# Designing an antibody Fv against a Bacteroidota DUF4160 domain-containing protein

Target sequence: MFSYALLEPGCYYLIQEKENAPLMMVHISVASDYCMYVCKYGEEEVMEWKKKTDPIFDIIELLSDNVVRDWQEVYNSTQDTYDYEEDEE

Starting heavy (HC) and light (LC) chains, each numbered sequentially: VH: QVQLVESGGGLIQPGGSLRLSCAVSGFTFYNKIMTWVRQAPGKGLEWVSVILLFNKKNYADSVVGRFTISRDNSKNTLYLQMNSLRAEDTAVYYCASNEYWYRHRGVFDYWGQGTLVTVSS VL: DIQMTQSPSTLSASVGDRVTITCRASQSISNDLAWYQQKPGKAPKLLIYDASTLQSGVPSRFSGSGSGTEFTLTISSLQPDDFATYYCQQHNSSFRYTFGQGTKVDIK

Here is the predicted structure of the unmutated complex.
Amino acid sequence: MFSYALLEPGCYYLIQEKENAPLMMVHISVASDYCMYVCKYGEEEVMEWKKKTDPIFDIIELLSDNVVRDWQEVYNSTQDTYDYEEDEE
Amino acid sequence: QVQLVESGGGLIQPGGSLRLSCAVSGFTFYNKIMTWVRQAPGKGLEWVSVILLFNKKNYADSVVGRFTISRDNSKNTLYLQMNSLRAEDTAVYYCASNEYWYRHRGVFDYWGQGTLVTVSS
Amino acid sequence: DIQMTQSPSTLSASVGDRVTITCRASQSISNDLAWYQQKPGKAPKLLIYDASTLQSGVPSRFSGSGSGTEFTLTISSLQPDDFATYYCQQHNSSFRYTFGQGTKVDIK
Repeated sequence: MFSYALLEPGCYYLIQEKENAPLMMVHISVASDYCMYVCKYGEEEVMEWKKKTDPIFDIIELLSDNVVRDWQEVYNSTQDTYDYEEDEE
Repeated sequence: QVQLVESGGGLIQPGGSLRLSCAVSGFTFYNKIMTWVRQAPGKGLEWVSVILLFNKKNYADSVVGRFTISRDNSKNTLYLQMNSLRAEDTAVYYCASNEYWYRHRGVFDYWGQGTLVTVSS
Repeated sequence: DIQMTQSPSTLSASVGDRVTITCRASQSISNDLAWYQQKPGKAPKLLIYDASTLQSGVPSRFSGSGSGTEFTLTISSLQPDDFATYYCQQHNSSFRYTFGQGTKVDIK
């Protein structure tokens, strides 16, 4: 329904990539004429190239700087003692 | 209809452990930010912990290192593992959530009725 | 963490009174302020978020105002159902929250 072409470089978004999938935060690092380099903050942090035509089921929200900072702080804290032994499974 | 139901509270001695559960129905659980808030008898509300999407977590300073929040999306259940309990942890523990995609994060529009934890010698 | 201070801690009022409760933040939180109502033995209920936006189903006698560091909850004409404790809560920090200490509204 939507596509990566709608996302602006340098911005962070909350998206649903596929119908019924969990929401994730994505960062658009750089864009070329046809592709974007994105960081996807799901279960794992994944960096990959996307075609601008690659589909997105829903674009939920453009995230503000303070919300992004709070997300990053939580992501970083999962690697410290605050995570009570890092939930090893 | 949204329903949050806490369980697992009880009486425990200092230094003991308890695991709280919050069973959730009536909305898409895996897309919610889930939170524990506690209230000591006769006192105000205190935020305890939050779990984000993909099991990312944050804790109040008063509980970090002793409490662990977790979720099981297949069972629509939120958990709080409480270790090294102290008398000051005595409180009613609420689970809470919000409808993420059209509301501000950290505004809690759904609450359970709470479960009492008493830490006493 | 952002400290939230409510005043008064308690107040007594009669049905029909105009009631005003204030909440002060230790730093600017823009309009990221919520108000909750709690009755004895019950969970809190969201009344207002974003300082002034009424939650669905909340009576219009409730109103909120303020921004930055000073916020006010007003009940224009107190009803019997409104005798409860009220809490403010900042949601400026998305994943670390703080509440005011509460304001109990008692029958006079």

All structures and binding effects here are computed from models, not measured.

## Round 1: HC Y102W, LC N92Y

Q: Is the HC Y102W, LC N92Y variant predicted to bind more strongly than the starting design?

A: Yes, and it becomes the parent. In CDR-H3, Tyr102 had no stable contact, whereas Trp102 packs against target Leu14, Leu23, Ile60 and Glu61. The pose shifts, and HC Arg103 gains a salt bridge to target Glu61. LC 92 only grazes target Asp70 either way. A larger ring covering a mostly hydrophobic patch is the likely benefit, though neither substitution is tested alone.

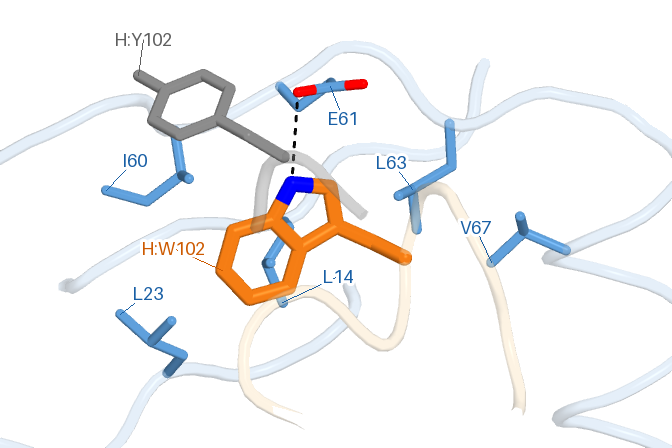
HC Y102W near target Leu14, Leu23, Ile60 and Glu61, with the old binder laid onto the new pose (old side chain gray, new orange, target blue). The close-ups each come from a single predicted structure, whose polar contacts are dashed; the description keeps to bonds found in a majority of the models.

## Round 2: HC L53Y, F54M, Y59E

Q: Does predicted binding survive HC L53Y, F54M and Y59E intact?

A: No, it weakens greatly, and the parent stays. In the parent's CDR-H2, Leu53 rests on target Leu23, Phe54 covers Pro22, Met24, Gly42 and Glu43, and Tyr59 brushes Asp80 and Tyr82. The variant cannot be placed reliably, so losing the ring at 54 is only a suspect.

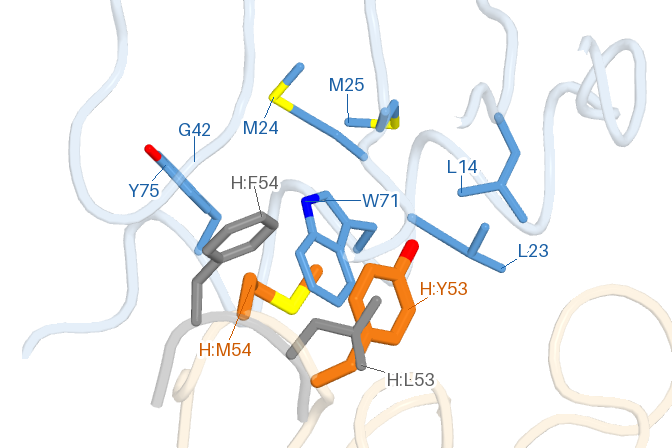
HC F54M and L53Y laid onto the parent's pose, near target Leu23, Met24 and Trp71.

## Round 3: HC F54D, R105L, LC S94H

Q: Is the HC F54D, R105L, LC S94H variant a stronger predicted binder than the parent?

A: No, far weaker, and it is dropped. Its pose is uncertain, but the substitutions remove the Phe54 ring, the Arg105 salt bridge to target Asp70, and the serine that hydrogen-bonds to target Asp70 and Glu73. Asp54 might also repel target Glu43.

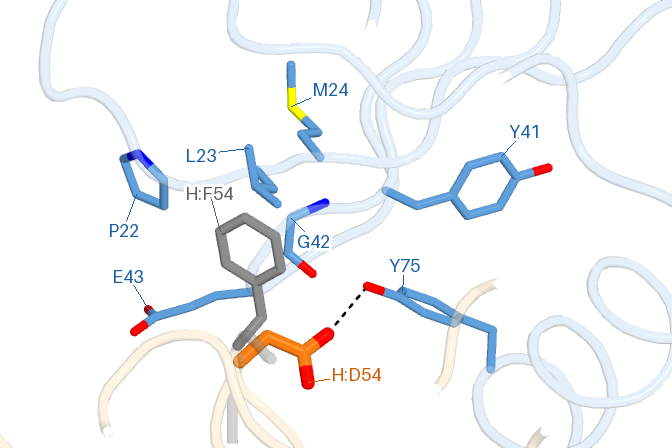
HC F54D beside target Pro22, Met24, Gly42 and Glu43.

## Round 4: HC Y30K, K56I, LC F95L

Q: Say whether HC Y30K, K56I and LC F95L raise predicted binding.

A: They don't; they lower it, so the parent stands. There, HC Tyr30 lies along the target's Asn20–Pro22 loop, HC Lys56 meets Tyr75, and LC Phe95 sits against helix residues Asp70, Trp71 and Val74. Lost aromatic packing may matter, but no dependable pose emerges to show it.

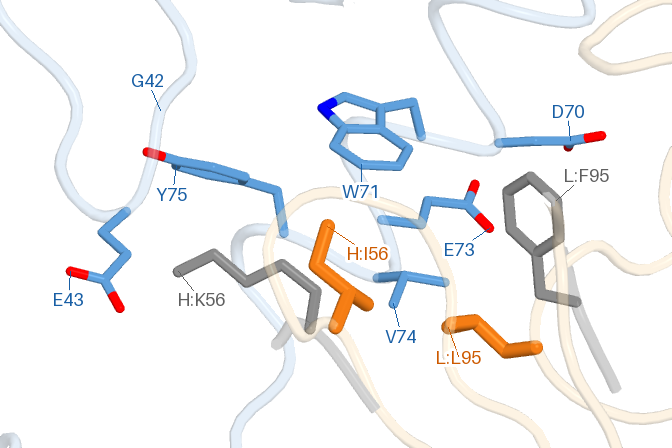
HC K56I and LC F95L laid onto the parent's pose, near target Trp71, Val74 and Tyr75.

## Round 5: HC F54Y

Q: Is the HC F54Y variant expected to be a stronger binder?

A: Yes, stronger, and it is carried forward. Tyr54 keeps the packing on target Met24, Gly42 and Glu43, loses that on Pro22, and adds a hydrogen bond to the Leu23 backbone. The hydroxyl probably supplies a polar anchor while the ring still fills the site.

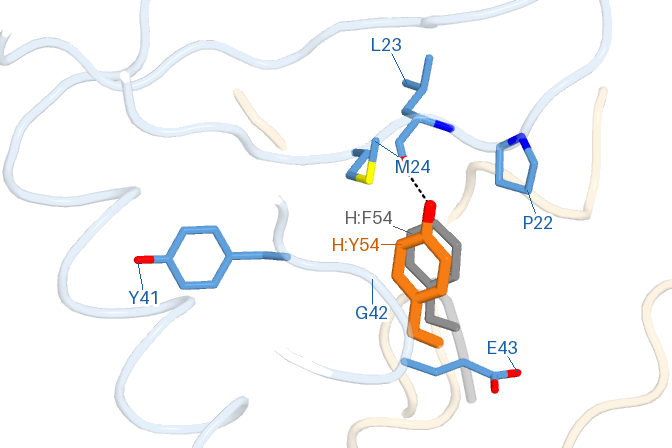
HC F54Y among target Leu23, Met24, Gly42 and Glu43.

## Round 6: HC K57T

Q: Does modelled binding come through HC K57T intact?

A: No, it weakens, and lysine is retained. Lys57 in CDR-H2 forms a salt bridge with Asp83 in the target's acidic tail. Short, neutral threonine merely skims target Val74, so the lost charge pair is the likely cost.

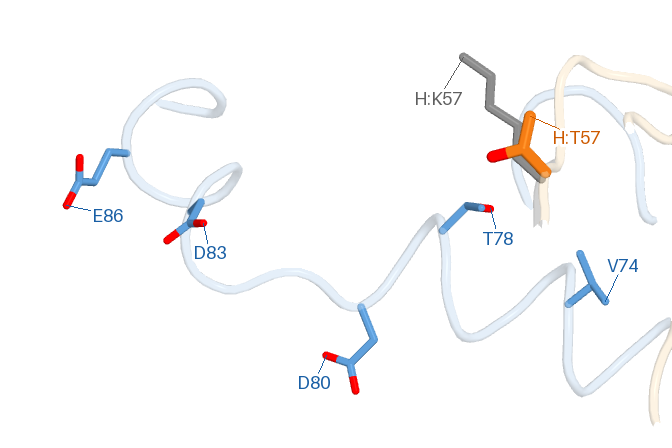
HC K57T with target Val74 and Asp83.

## Round 7: HC Y54R, W101L, LC S93Q

Q: Is the HC Y54R, W101L, LC S93Q variant predicted to outbind the parent?

A: No, it is much weaker and is discarded. It gives up both the Tyr54 anchor and Trp101, which packs on target Leu14 and Trp71; LC Ser93 has only marginal contact with target Asp70. The two lost aromatics are plausible causes, though the new pose is unresolved.

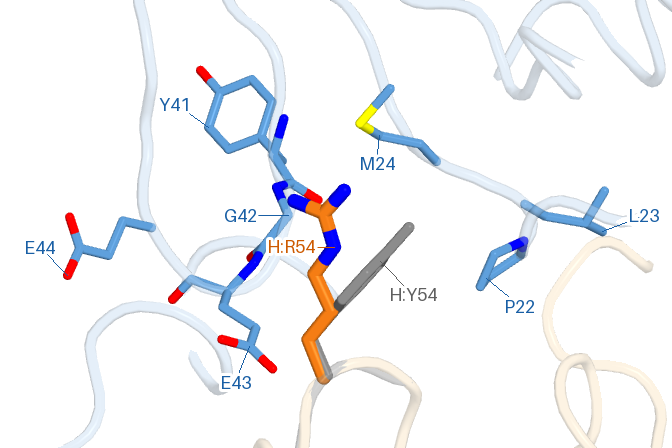
HC Y54R laid onto the parent's pose, near target Leu23, Met24 and Glu43.

## Round 8: HC L52V, R105N, LC R96L

Q: Say whether HC L52V, R105N and LC R96L improve computed binding.

A: They don't; it falls sharply, and none is kept. In the parent, Leu52 contacts target Trp71 and Val74, Arg105 lies on Val67 and pairs with Asp70, and LC Arg96 has no lasting target contact. Valine may be too short and asparagine lacks the charge, but without a trustworthy pose these remain guesses.

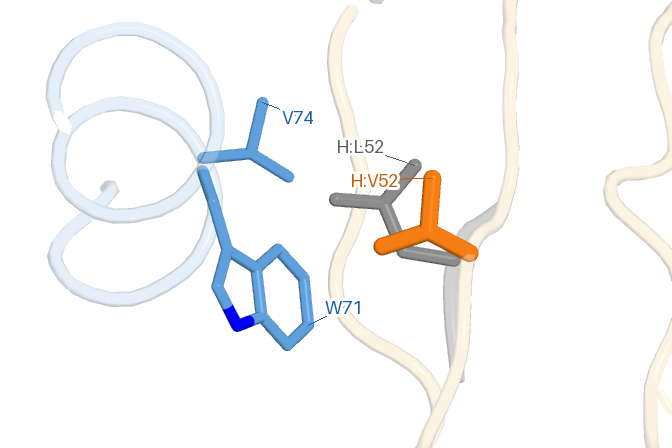
HC L52V beside target Trp71 and Val74.

## Round 9: HC Y30R, K32Q, N58R

Q: Is the HC Y30R, K32Q, N58R variant a stronger predicted binder?

A: Yes, and it replaces the parent. In CDR-H1, Arg30 keeps tyrosine's hydrogen bond to the target Asn20 backbone but packs less widely, while position 32 stays out of steady contact. Arg58, like asparagine before it, touches lightly around target Val74 and Gln79.

Elsewhere, HC Lys56 reaches target Val74, HC Arg105 reaches Asn66, and HC Tyr59 gains a backbone hydrogen bond to Gln79, although LC Ser94 loses its bond to Glu73. Extra positive charge may suit this acidic target, but the contacts single out no substitution.

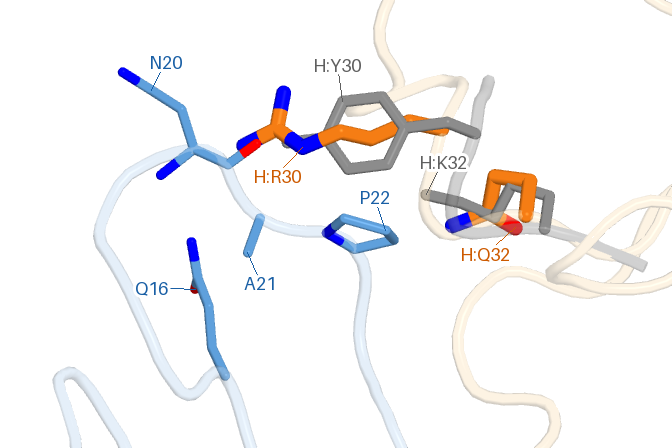
HC Y30R and K32Q near target Asn20, Ala21 and Pro22.

## Round 10: LC S94D

Q: Does predicted binding survive LC S94D intact?

A: No, it drops steeply, so serine stays. Ser94 in CDR-L3 hydrogen-bonds to the target Asp70 backbone. Aspartate loses that bond and puts a negative charge beside Asp70 and Glu73, probably causing repulsion. HC Arg105 also loses its packing on Asp70, and HC Tyr59 its bond to Gln79.

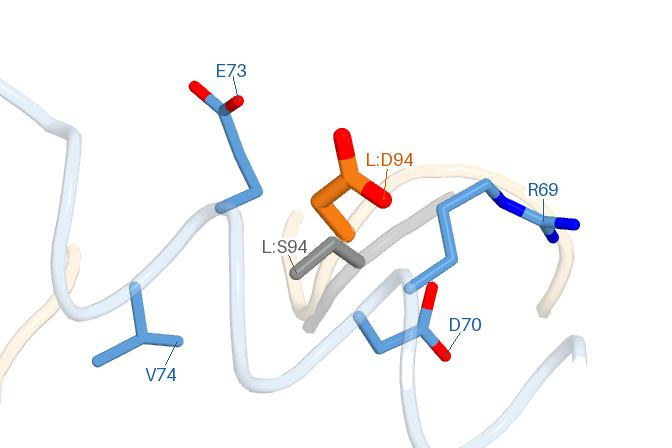
LC S94D next to target Asp70 and Glu73.

## Round 11: HC I33G

Q: Is the HC I33G variant a stronger modelled binder than the parent?

A: No, far weaker, and it is set aside. Ile33 in CDR-H1 only brushes target Trp71, and glycine makes no steady contact. Yet HC Trp101 loses target Leu14 and HC Arg105 loses Asn66 and Val67, while HC Arg58 gains a salt bridge to Asp80. This suggests that isoleucine works indirectly, bracing CDR-H3.

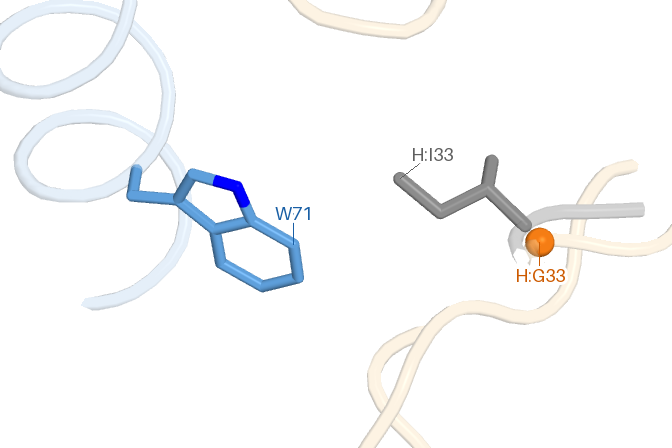
HC I33G near target Trp71.

## Round 12: HC N98P, Y100E, R103K

Q: Say whether HC N98P, Y100E and R103K raise predicted binding.

A: They do, and all three are carried forward. The contacts do not explain why. Positions 98 and 100 have no stable target contact before or after, and Lys103 only grazes target Glu61, where arginine made a salt bridge. HC Leu53 also loses target Trp71, and HC Tyr59 its bond to Gln79. Proline might stiffen CDR-H3, but that is conjecture.

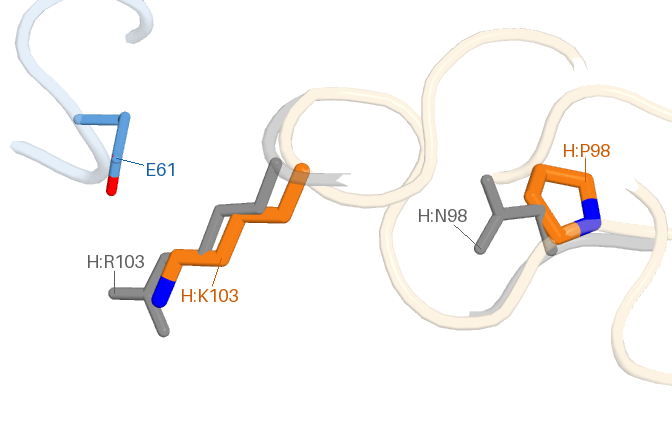
HC R103K and N98P with target Glu61.

## Round 13: HC R58S

Q: Is the HC R58S variant expected to bind more strongly?

A: No, it is weaker, and arginine remains. Arg58 lightly touches target Glu73, Val74, Ser77 and Asp80; serine only skims Gln79, and the pose shifts. A long cation near acidic residues may help even without a steady salt bridge.

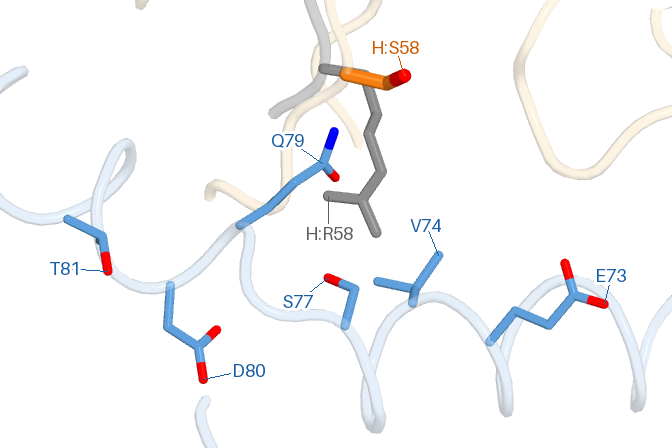
HC R58S near target Glu73, Ser77, Gln79 and Asp80.

## Round 14: HC L53Y, W101F, LC F95L

Q: Does computed binding survive HC L53Y, W101F and LC F95L intact?

A: No, it weakens greatly, and the parent is kept. Tyr53 adds target Trp71 to its Leu23 contact. Phe101 keeps Trp71 but trades Leu14 for Val67 and Asp70, while LC Leu95 leaves Asp70 and Trp71 for Glu73, keeping Val74. HC Asn31 and Tyr54 both lose their hydrogen bonds to the target Leu23 backbone. New bonds from HC Arg30 and Tyr59 apparently cannot compensate, and the blame cannot be divided.

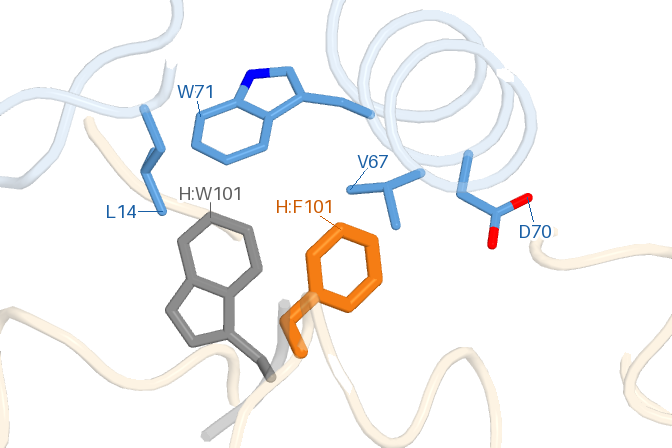
HC W101F among target Leu14, Val67, Asp70 and Trp71.

## Round 15: HC Y54S

Q: Is the HC Y54S variant a stronger predicted binder than the parent?

A: No, far weaker, so tyrosine stays. Serine keeps target Gly42 and hydrogen-bonds to Tyr75, but loses the packing on Pro22 and Glu43 and the bond to the Leu23 backbone. A hydroxyl evidently falls short without the ring's bulk and reach.

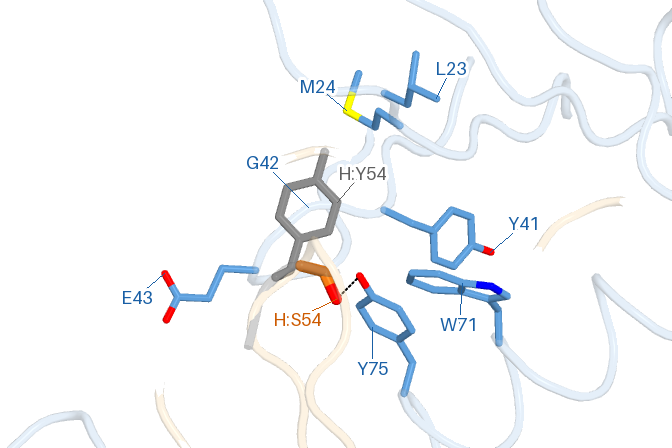
HC Y54S near target Leu23, Gly42, Glu43 and Tyr75.

## The final design

The best design comes from round 12 and carries HC Y30R, K32Q, F54Y, N58R, N98P, Y100E, Y102W and R103K, plus LC N92Y. It is predicted to bind far better than the start, with a confidently modelled interface.

Final sequences: VH: QVQLVESGGGLIQPGGSLRLSCAVSGFTFRNQIMTWVRQAPGKGLEWVSVILLYNKKRYADSVVGRFTISRDNSKNTLYLQMNSLRAEDTAVYYCASPEEWWKHRGVFDYWGQGTLVTVSS VL: DIQMTQSPSTLSASVGDRVTITCRASQSISNDLAWYQQKPGKAPKLLIYDASTLQSGVPSRFSGSGSGTEFTLTISSLQPDDFATYYCQQHYSSFRYTFGQGTKVDIK

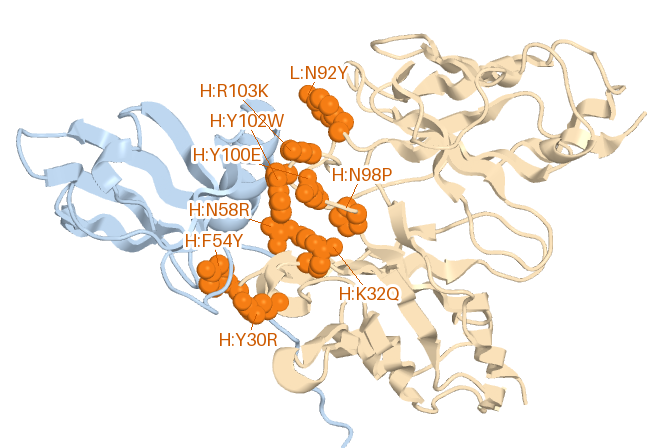
The whole final complex, with the target pale blue, the binder pale orange and side chains that differ from the start as orange spheres.

## What this target wants

The predictions favor large aromatics on the target's hydrophobic surface: HC Trp101 and Trp102 over Leu14, Leu23, Ile60 and Trp71, and LC Phe95, alongside HC Leu52, against Trp71 and Val74. These are supported by contacts and grouped substitutions. Single substitutions favor tyrosine at HC 54, which joins HC Asn31 in bonding to the target Leu23 backbone.

Around that core, the models favor positive side chains facing acidic ones: HC Lys57 at target Asp83, HC Arg58 near Glu73 and Asp80, and, less directly tested, HC Arg105 at Asp70. Small, neutral serine suits LC 94.

They disfavor a negative charge beside target Asp70 and Glu73, shrinking HC 54, removing the charge at HC 57 or 58, and replacing HC Ile33 with glycine, however little that isoleucine touches the target.